# Changing a minibinder against an arrestin-like protein

The target was an arrestin-like N-terminal domain-containing protein from Amniota.

Target sequence: MSMVRSIELVLPKDAVYLAGSNLKGQVILTLNSTLVDPVVKVELVGRGYVEWNEEIGASRDYSREVICNNKADYVHKTKTFPVQDNWLSAGSHTFDFHFNLPPRLPSTFSSKTGHISYFIQASCMGREHILAKKRTYLLIQGTSDFHPDQSFQVPRGRWGGGERGPRELPGCQQLPSPEDSQKVATNQARN

Starting binder sequence: DDELEDEIEEAEFFIMLVAQQLIQLIKSGGKSSPEEIKDKLKQLAEKIRRLIRLLEERRRQQQ

The predicted pose of the binder on its target:
């Protein structure tokens, strides 16, 4: 017998969005009981992730395989809905929202080693924990000429010669680089 | 639990996305190179393997 019966996201049926466009939708929250001091919010999140293997060692006979990764954040917008008198009665509540998509975003993308994903997430929080959440993934058509595989190019070869990690990713130099997971030399070492 | 379900949902999304991309490669007049189609098939296989690992993890958590 949870306080929240359901939380739903309503978005247009054709879910391809151009970078720079406006995204509109609704959050429909259905409650079994009154919530006091609820936080109802919706987030737009866009991020990239790439993962690859490198071998560390002098030869293949005694080397280790290590998983390396990199991450990027492209957008994170949050809207918190105002709640009259800080309580919501049992029943159905509808919250309209919109987001202006940034004009420069990479397209939704998947490769063997990584991806770029976008989603809308609605959540309802009580005093100390999330009571319900719902996520819906988006297809974004970007306005830049990123070649998504090239944005997250993995290291060449298993042994990595004198260079460790990607040399330089065209179109990704301006993106924030997440913390490298474990390699000191993965930041495009230059001899 | 909730984090695992988020990962399962993400994996399902990417399986669908990669499958749609494969269909578009095939429909592009049949002129897509066999290498492009092979690469997309490998991507699809990897996304499916990820989903299988996540579903097996969910099964273990329910025991």
């Amino acid at each position: 017998m949870s306080m929240v019966r359901s939380i739903e996201l309503v978005l247009p049926k054709d879910a391809v969005y151009l970078a720079g466009s406006n995204l509109k939708g609704q959050v429909i929250l259905t409650l079994n009981s009154t919530l006091v001091d609820p936080v109802v919010k919706v987030e737009l999140v866009g991020r990239g992730y790439v993962e690859w293997n490198e071998e560390i060692g002098a030869s293949r006979d005694y080397s280790r395989e290590v998983i390396c990764n990199n991450k990027a954040d492209y957008v994170h917008k949050t809207k918190t809905f105002p709640v009259q008198d800080n309580w919501l009665s049992a029943g159905s509540h509808t919250f309209d929202f919109h987001f202006n998509l940034p004009p420069r975003l990479p397209s939704t993308f998947s490769s063997k080693t990584g991806h770029i994903s976008y989603f809308i997430q609605a959540s309802c929080m009580g005093r100390e924990h999330i009571l319900a959440k719902k996520r819906t993934y988006l297809l974004i058509q970007g306005t830049s000429d990123f070649h998504p595989d090239q944005s997250f190019q993995v290291p060449r070869g298993r042994w990595g010669g004198g260079e460790r990690g990607p040399r330089e990713l065209p179109g990704c130099q301006q993106l924030p680089s997440p913390e490298d997971s474990q390699k000191v030399a993965t930041n495009q070492a230059r001899n | 639990d909730d984090e695992l379900e988020d990962e399962i949902e993400e994996a399902e999304f990417f399986i669908m996305l990669v499958a749609q991309q494969l269909i578009q490669l095939i429909k592009s007049g049949g002129k897509s190179s066999p290498e492009e189609i092979k690469d997309k098939l490998k991507q699809l296989a990897e996304k499916i393997r990820r989903l299988i690992r996540l579903l097996e993890e969910r099964r273990r958590q329910q025991q």

All structures and binding outcomes described here were computed, and none was measured.

## Candidate 1: F13L

F13L was a large loss for predicted binding relative to the starting design. Phe13, on the binder's first helix, had rested against target Thr108, Tyr137 and Leu139. With leucine, the binder could not be placed reliably, suggesting that this patch needed the broad ring. The starting design remained the running best.

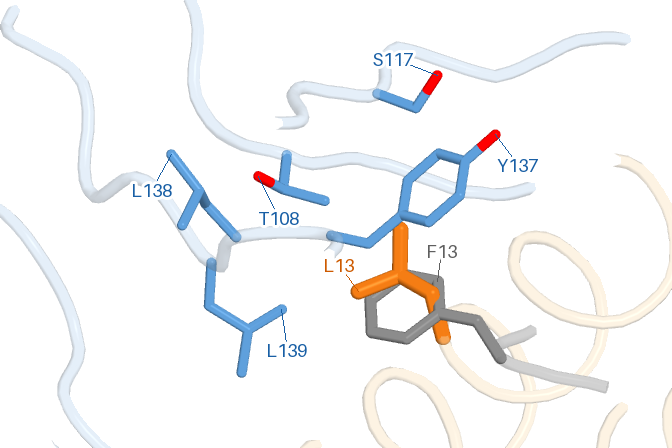
F13L near target Thr108, Tyr137 and Leu139, with the old side chain gray, the new one orange and target residues blue. Throughout, dashed lines are the polar contacts of just the one model drawn; the text counts only contacts that most of the models share.

## Candidate 2: E9Y and F14Y

Following E9Y and F14Y, the binder was predicted to bind far less tightly. On its first helix, Glu9 had only grazed target Arg135 and Tyr137, while Phe14 had lain against target Ser110, His115 and Ser117. No dependable arrangement emerged to explain the loss, and both changes were dropped.

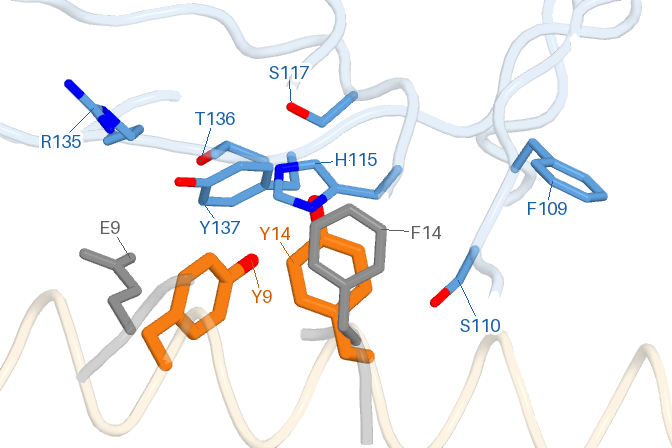
E9Y and F14Y with target Ser110, His115, Ser117, Arg135 and Tyr137.

## Candidate 3: L17F and E46M

With L17F and E46M, modelled binding was stronger than that of the running best. Binder Leu17 had scarcely reached target Thr108 and Leu139, whereas Phe17 settled against both, along with Phe109 and Ser110. On the binder's second helix, Met46 leaned on target Lys112, which Glu46 had only brushed. Fuller packing probably helped, though neither change was tested alone. Both were carried forward.

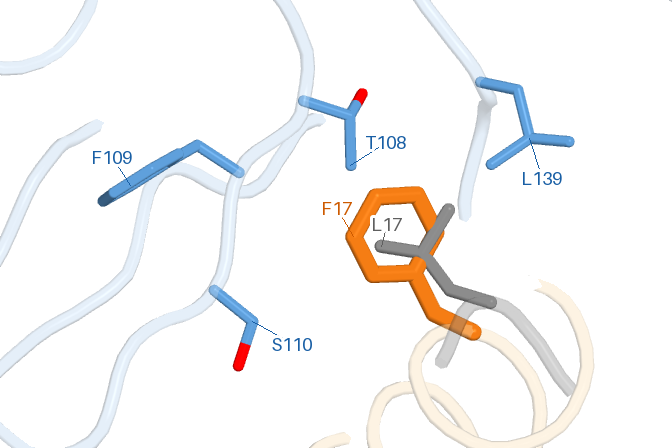
L17F beside target Thr108, Phe109, Ser110 and Leu139.

## Candidate 4: F14N and M46P

The computed verdict on F14N and M46P was reduced binding, so neither was kept. Binder Asn14 hydrogen-bonded to target His115 but lacked phenylalanine's contacts with Ser110 and Ser117. Binder Pro46 still touched target Lys112, although proline tends to disrupt helices. The binder also shifted, and its Phe13 lost contact with target Thr108 and Leu139.

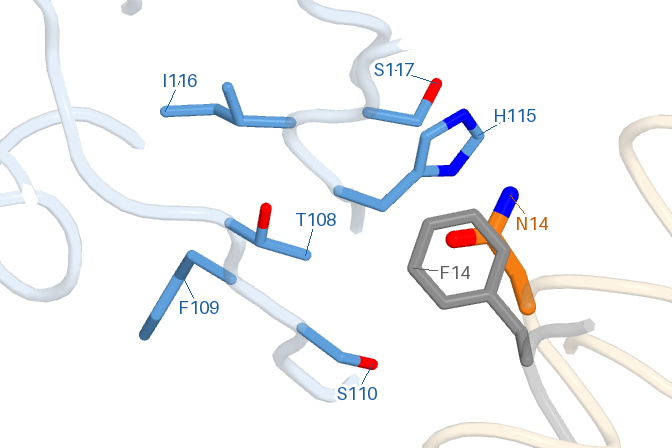
F14N near target Ser110, His115 and Ser117.

## Candidate 5: E10L and Q43L

E10L and Q43L together improved predicted binding. Binder Leu10 stayed against target Tyr137, giving up glutamate's contact with His115 and hydrogen bond to Ser117. On the second helix, binder Gln43 had hydrogen-bonded to target Ser110 and the Ser111 backbone, while Leu43 nestled against Ser111 and Lys112. Burying nonpolar surface may have outweighed the lost bonds, for which water competes. This candidate became the running best.

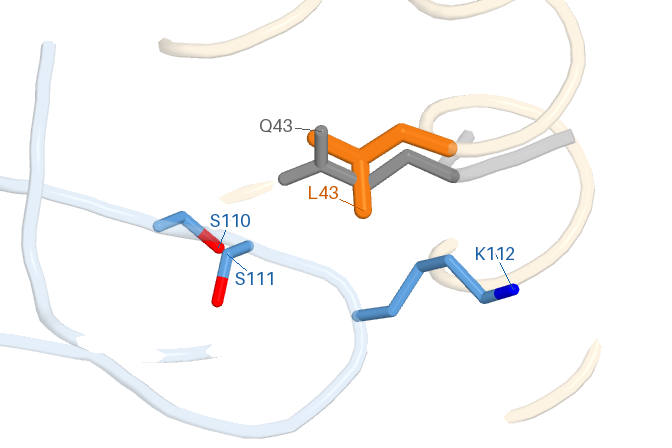
Q43L alongside target Ser110, Ser111 and Lys112.

## Candidate 6: F13E

Predicted binding by the F13E variant trailed far behind that of the running best. Binder Phe13 had covered target Thr108, Tyr137, Leu138 and Leu139, and glutamate left no trustworthy placement. A charge probably suited this largely nonpolar patch poorly, and the earlier leucine result suggested that the ring itself mattered. Phe13 stayed.

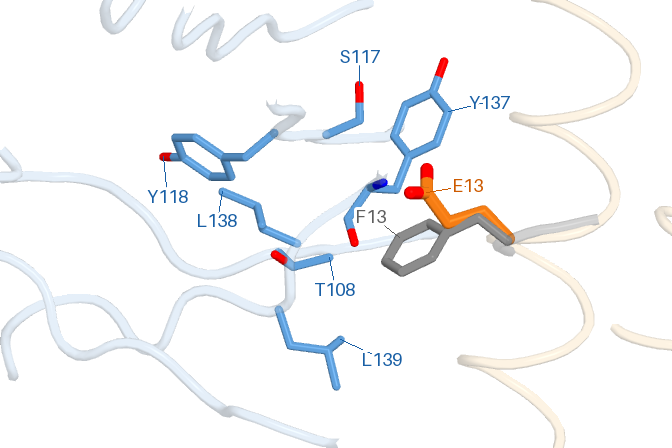
F13E, overlaid on the earlier design's pose, near target Thr108, Tyr137, Leu138 and Leu139.

## Candidate 7: E9R

E9R was roughly binding-neutral in the prediction and was not adopted. Binder Glu9 had made only glancing contact with target Arg135 and Tyr137, while Arg9 sat near the likewise positive target Lys134. Binder Asp6 gained a backbone hydrogen bond to target Tyr137, and binder Phe13 lost touch with target Leu139. These effects may have been small or offsetting.

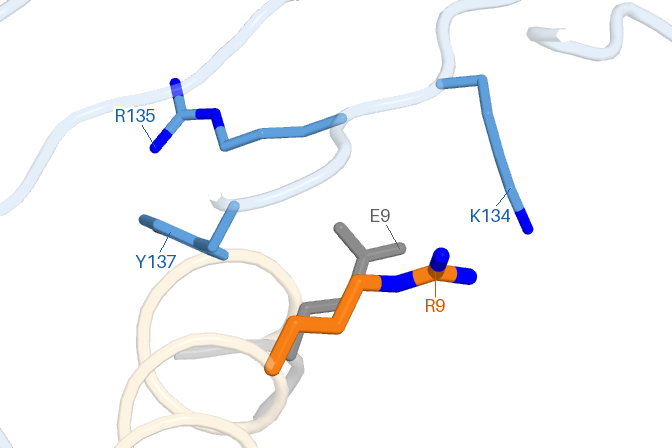
E9R with target Lys134, Arg135 and Tyr137.

## Candidate 8: F17Y and K47Y

After F17Y and K47Y, the binder was expected to hold the target less tightly. Its Tyr17 hydrogen-bonded to the target's Thr108 backbone but no longer pressed on Phe109 or Ser110. On the second helix, binder Tyr47 rested on target Ser110, forfeiting lysine's hydrogen bonds to that residue and the Ser111 backbone. Either loss could have outweighed packing gained elsewhere. Both changes were discarded.

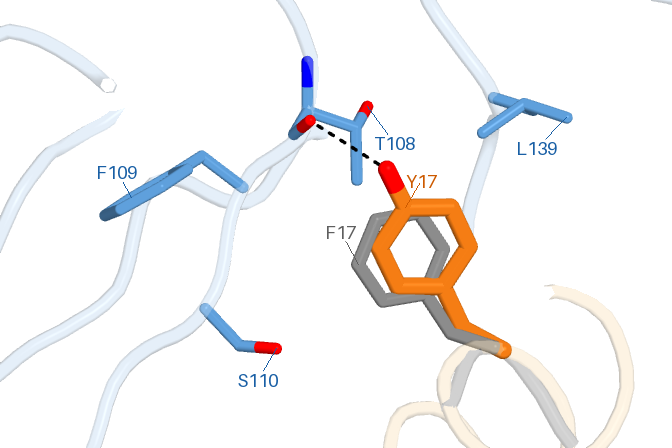
F17Y among target Thr108, Phe109, Ser110 and Leu139.

## Candidate 9: L10Y and F14W

For L10Y with F14W, computed binding was much weaker than that of the running best. Binder Tyr10 kept leucine's contact with target Tyr137 and hydrogen-bonded to His115. Binder Trp14 spread beyond phenylalanine's footprint onto target Thr108, Phe109 and Ile116. However, binder Asp6 lost its salt bridge to target Arg135, and binder Leu43 left target Lys112. The added bulk may have spoiled the wider fit, and neither change was kept.

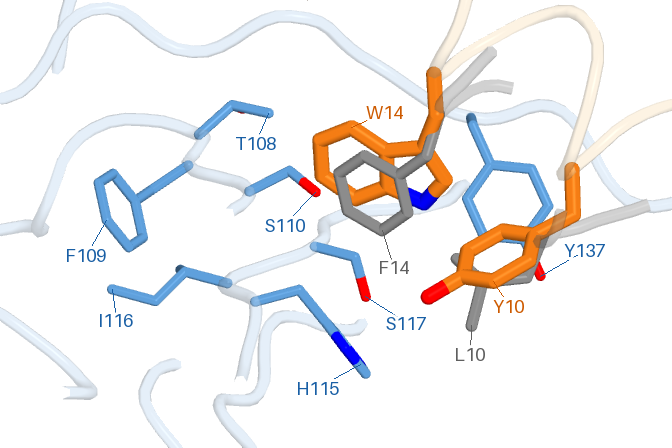
L10Y and F14W with target Thr108, Phe109, His115, Ile116 and Tyr137.

## Candidate 10: F14Y

The verdict on F14Y alone was sharply reduced predicted binding. Binder Tyr14 hydrogen-bonded to target His115 and the Ile116 backbone, but lost phenylalanine's contact with Ser117. These contacts did not readily explain so large a drop. The running best stood.

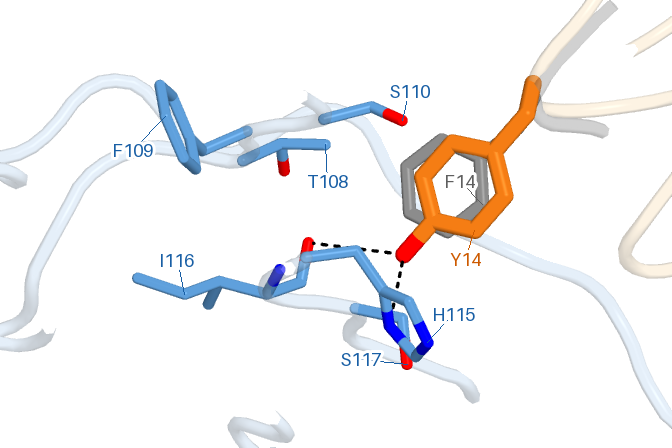
F14Y beside target Ser110, His115, Ile116 and Ser117.

## Candidate 11: F14L

F14L improved modelled binding and was carried forward. Where binder Phe14 had touched target Ser110, His115 and Ser117, leucine touched only His115, which binder Leu10 now reached too. The smaller side chain may have let the helix settle more comfortably.

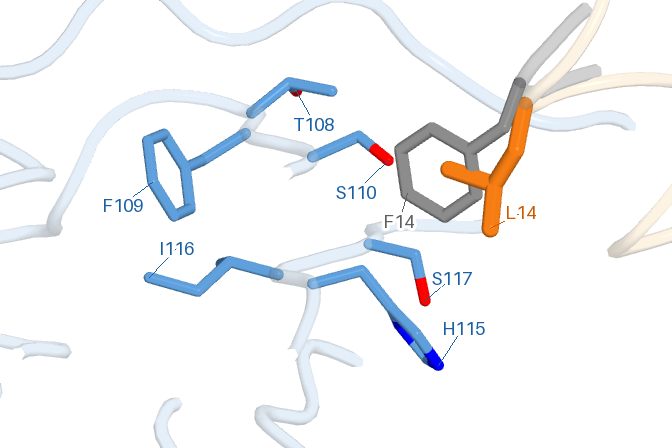
F14L near target Ser110, His115 and Ser117.

## Candidate 12: L10I and L14V

With L10I and L14V, predicted binding fell short of the running best's. Both binder positions still met target His115, and Ile10 added contact with target Phe119 and a backbone hydrogen bond to Tyr137. The binder moved, forming new salt bridges but losing the one from its Asp6 to target Lys133, as well as its Lys47 hydrogen bond to target Ser110. Isoleucine and valine branch close to the backbone and may have fitted the helix less well. Both leucines stayed.

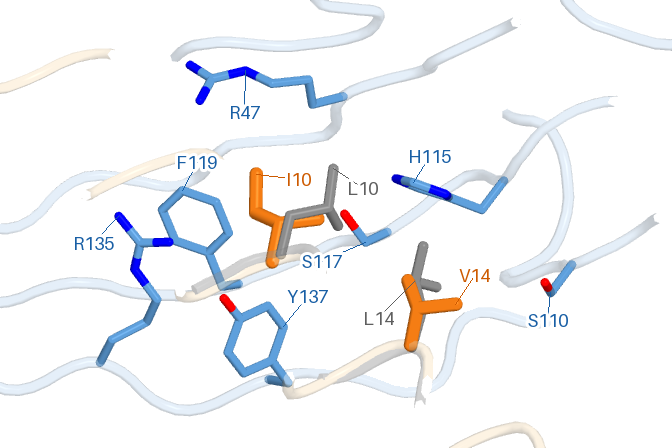
L10I and L14V, with the old binder overlaid on the new pose, near target His115, Phe119 and Tyr137.

## Candidate 13: L14K and F17L

L14K with F17L was a heavy loss for computed binding and was set aside. Binder Lys14 kept contact with target His115 and added a hydrogen bond, while binder Leu17 lost the ring's contacts with target Ser110 and Leu139. A partly buried charge, thinner packing or both could have been responsible.

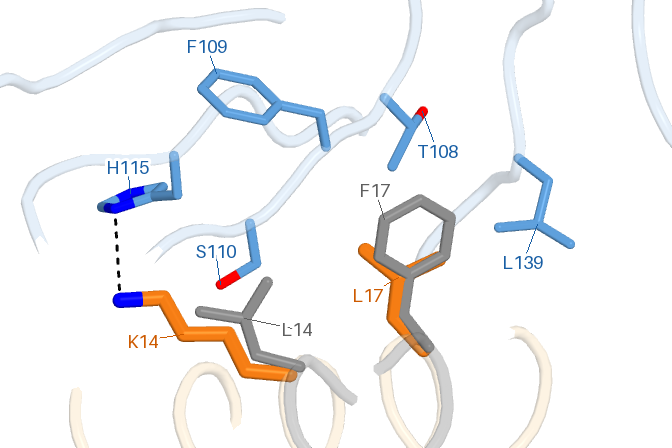
L14K and F17L with target Thr108, Phe109, Ser110, His115 and Leu139.

## Candidate 14: L10Y

Following L10Y alone, the binder was predicted to bind much less tightly. Its Leu10 had sat against target His115 and Tyr137, and tyrosine yielded no credible bound arrangement. The ring was perhaps too bulky for this spot, so leucine was retained.

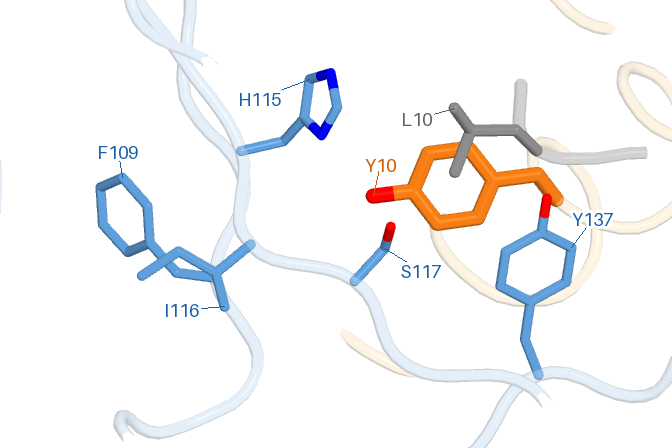
L10Y beside target His115, Ser117 and Tyr137.

## Candidate 15: D6Y and L14H

For D6Y with L14H, modelled binding was far weaker than that of the running best. On the binder's first helix, Tyr6 traded aspartate's salt bridges to target Lys133 and Arg135 for a hydrogen bond to Arg47 and contact with Phe119. Binder His14 stayed against target His115, reached Ser110 and hydrogen-bonded to Ser117. Despite new salt bridges elsewhere, losing Asp6 or making position 14 polar may have been costly. Neither change was kept.

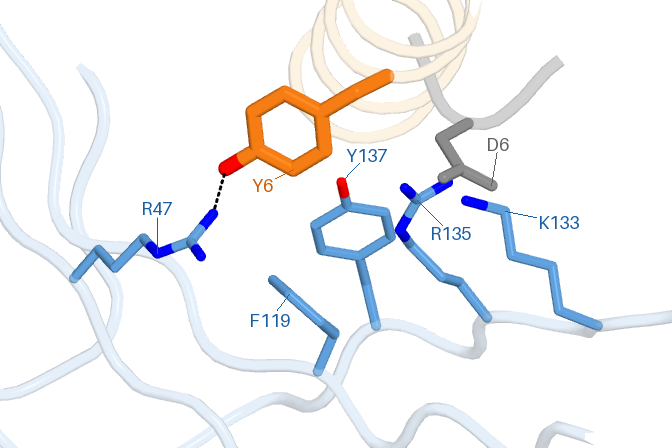
D6Y among target Arg47, Phe119, Lys133 and Arg135.

## The final design: E10L, F14L, L17F, Q43L and E46M

Candidate 11 was the best overall, with predicted binding far better than the starting design's.

Final binder sequence: DDELEDEIELAEFLIMFVAQQLIQLIKSGGKSSPEEIKDKLKLLAMKIRRLIRLLEERRRQQQ

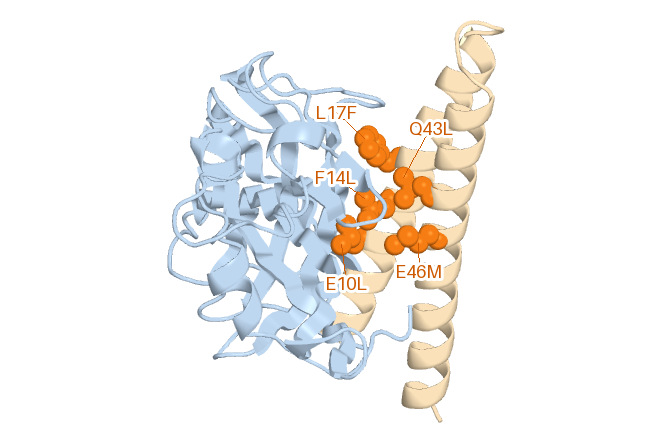
The whole final complex, with the target pale blue, the binder pale orange and side chains that differ from the start as orange spheres.

## What the predictions favored

The predictions favored a nonpolar face on the binder's first helix, with side chains sized to each site. Phenylalanine was preferred at position 13, against target Thr108, Tyr137 and Leu139, and at 17, against target Thr108 through Ser110 and Leu139. Leucine suited binder positions 10 and 14, beside target His115. On the second helix, binder Leu43 and Met46 supplied nonpolar contact with target Lys112. Of the adopted changes, only F14L was shown to help on its own.

Polar contacts completed the modelled interface: binder Asp6 paired with target Lys133 and Arg135, and binder Lys47 hydrogen-bonded to target Ser110 and the Ser111 backbone.

The predictions most clearly disfavored leucine or glutamate at binder position 13 and tyrosine at 10 or 14. Paired changes also argued, less directly, against tryptophan, valine or polar residues at 14, proline at 46, and replacing Asp6, Phe17 or Lys47. Extra hydrogen bonds often accompanied weaker predicted binding, so well-sized packing appeared to be the better guide.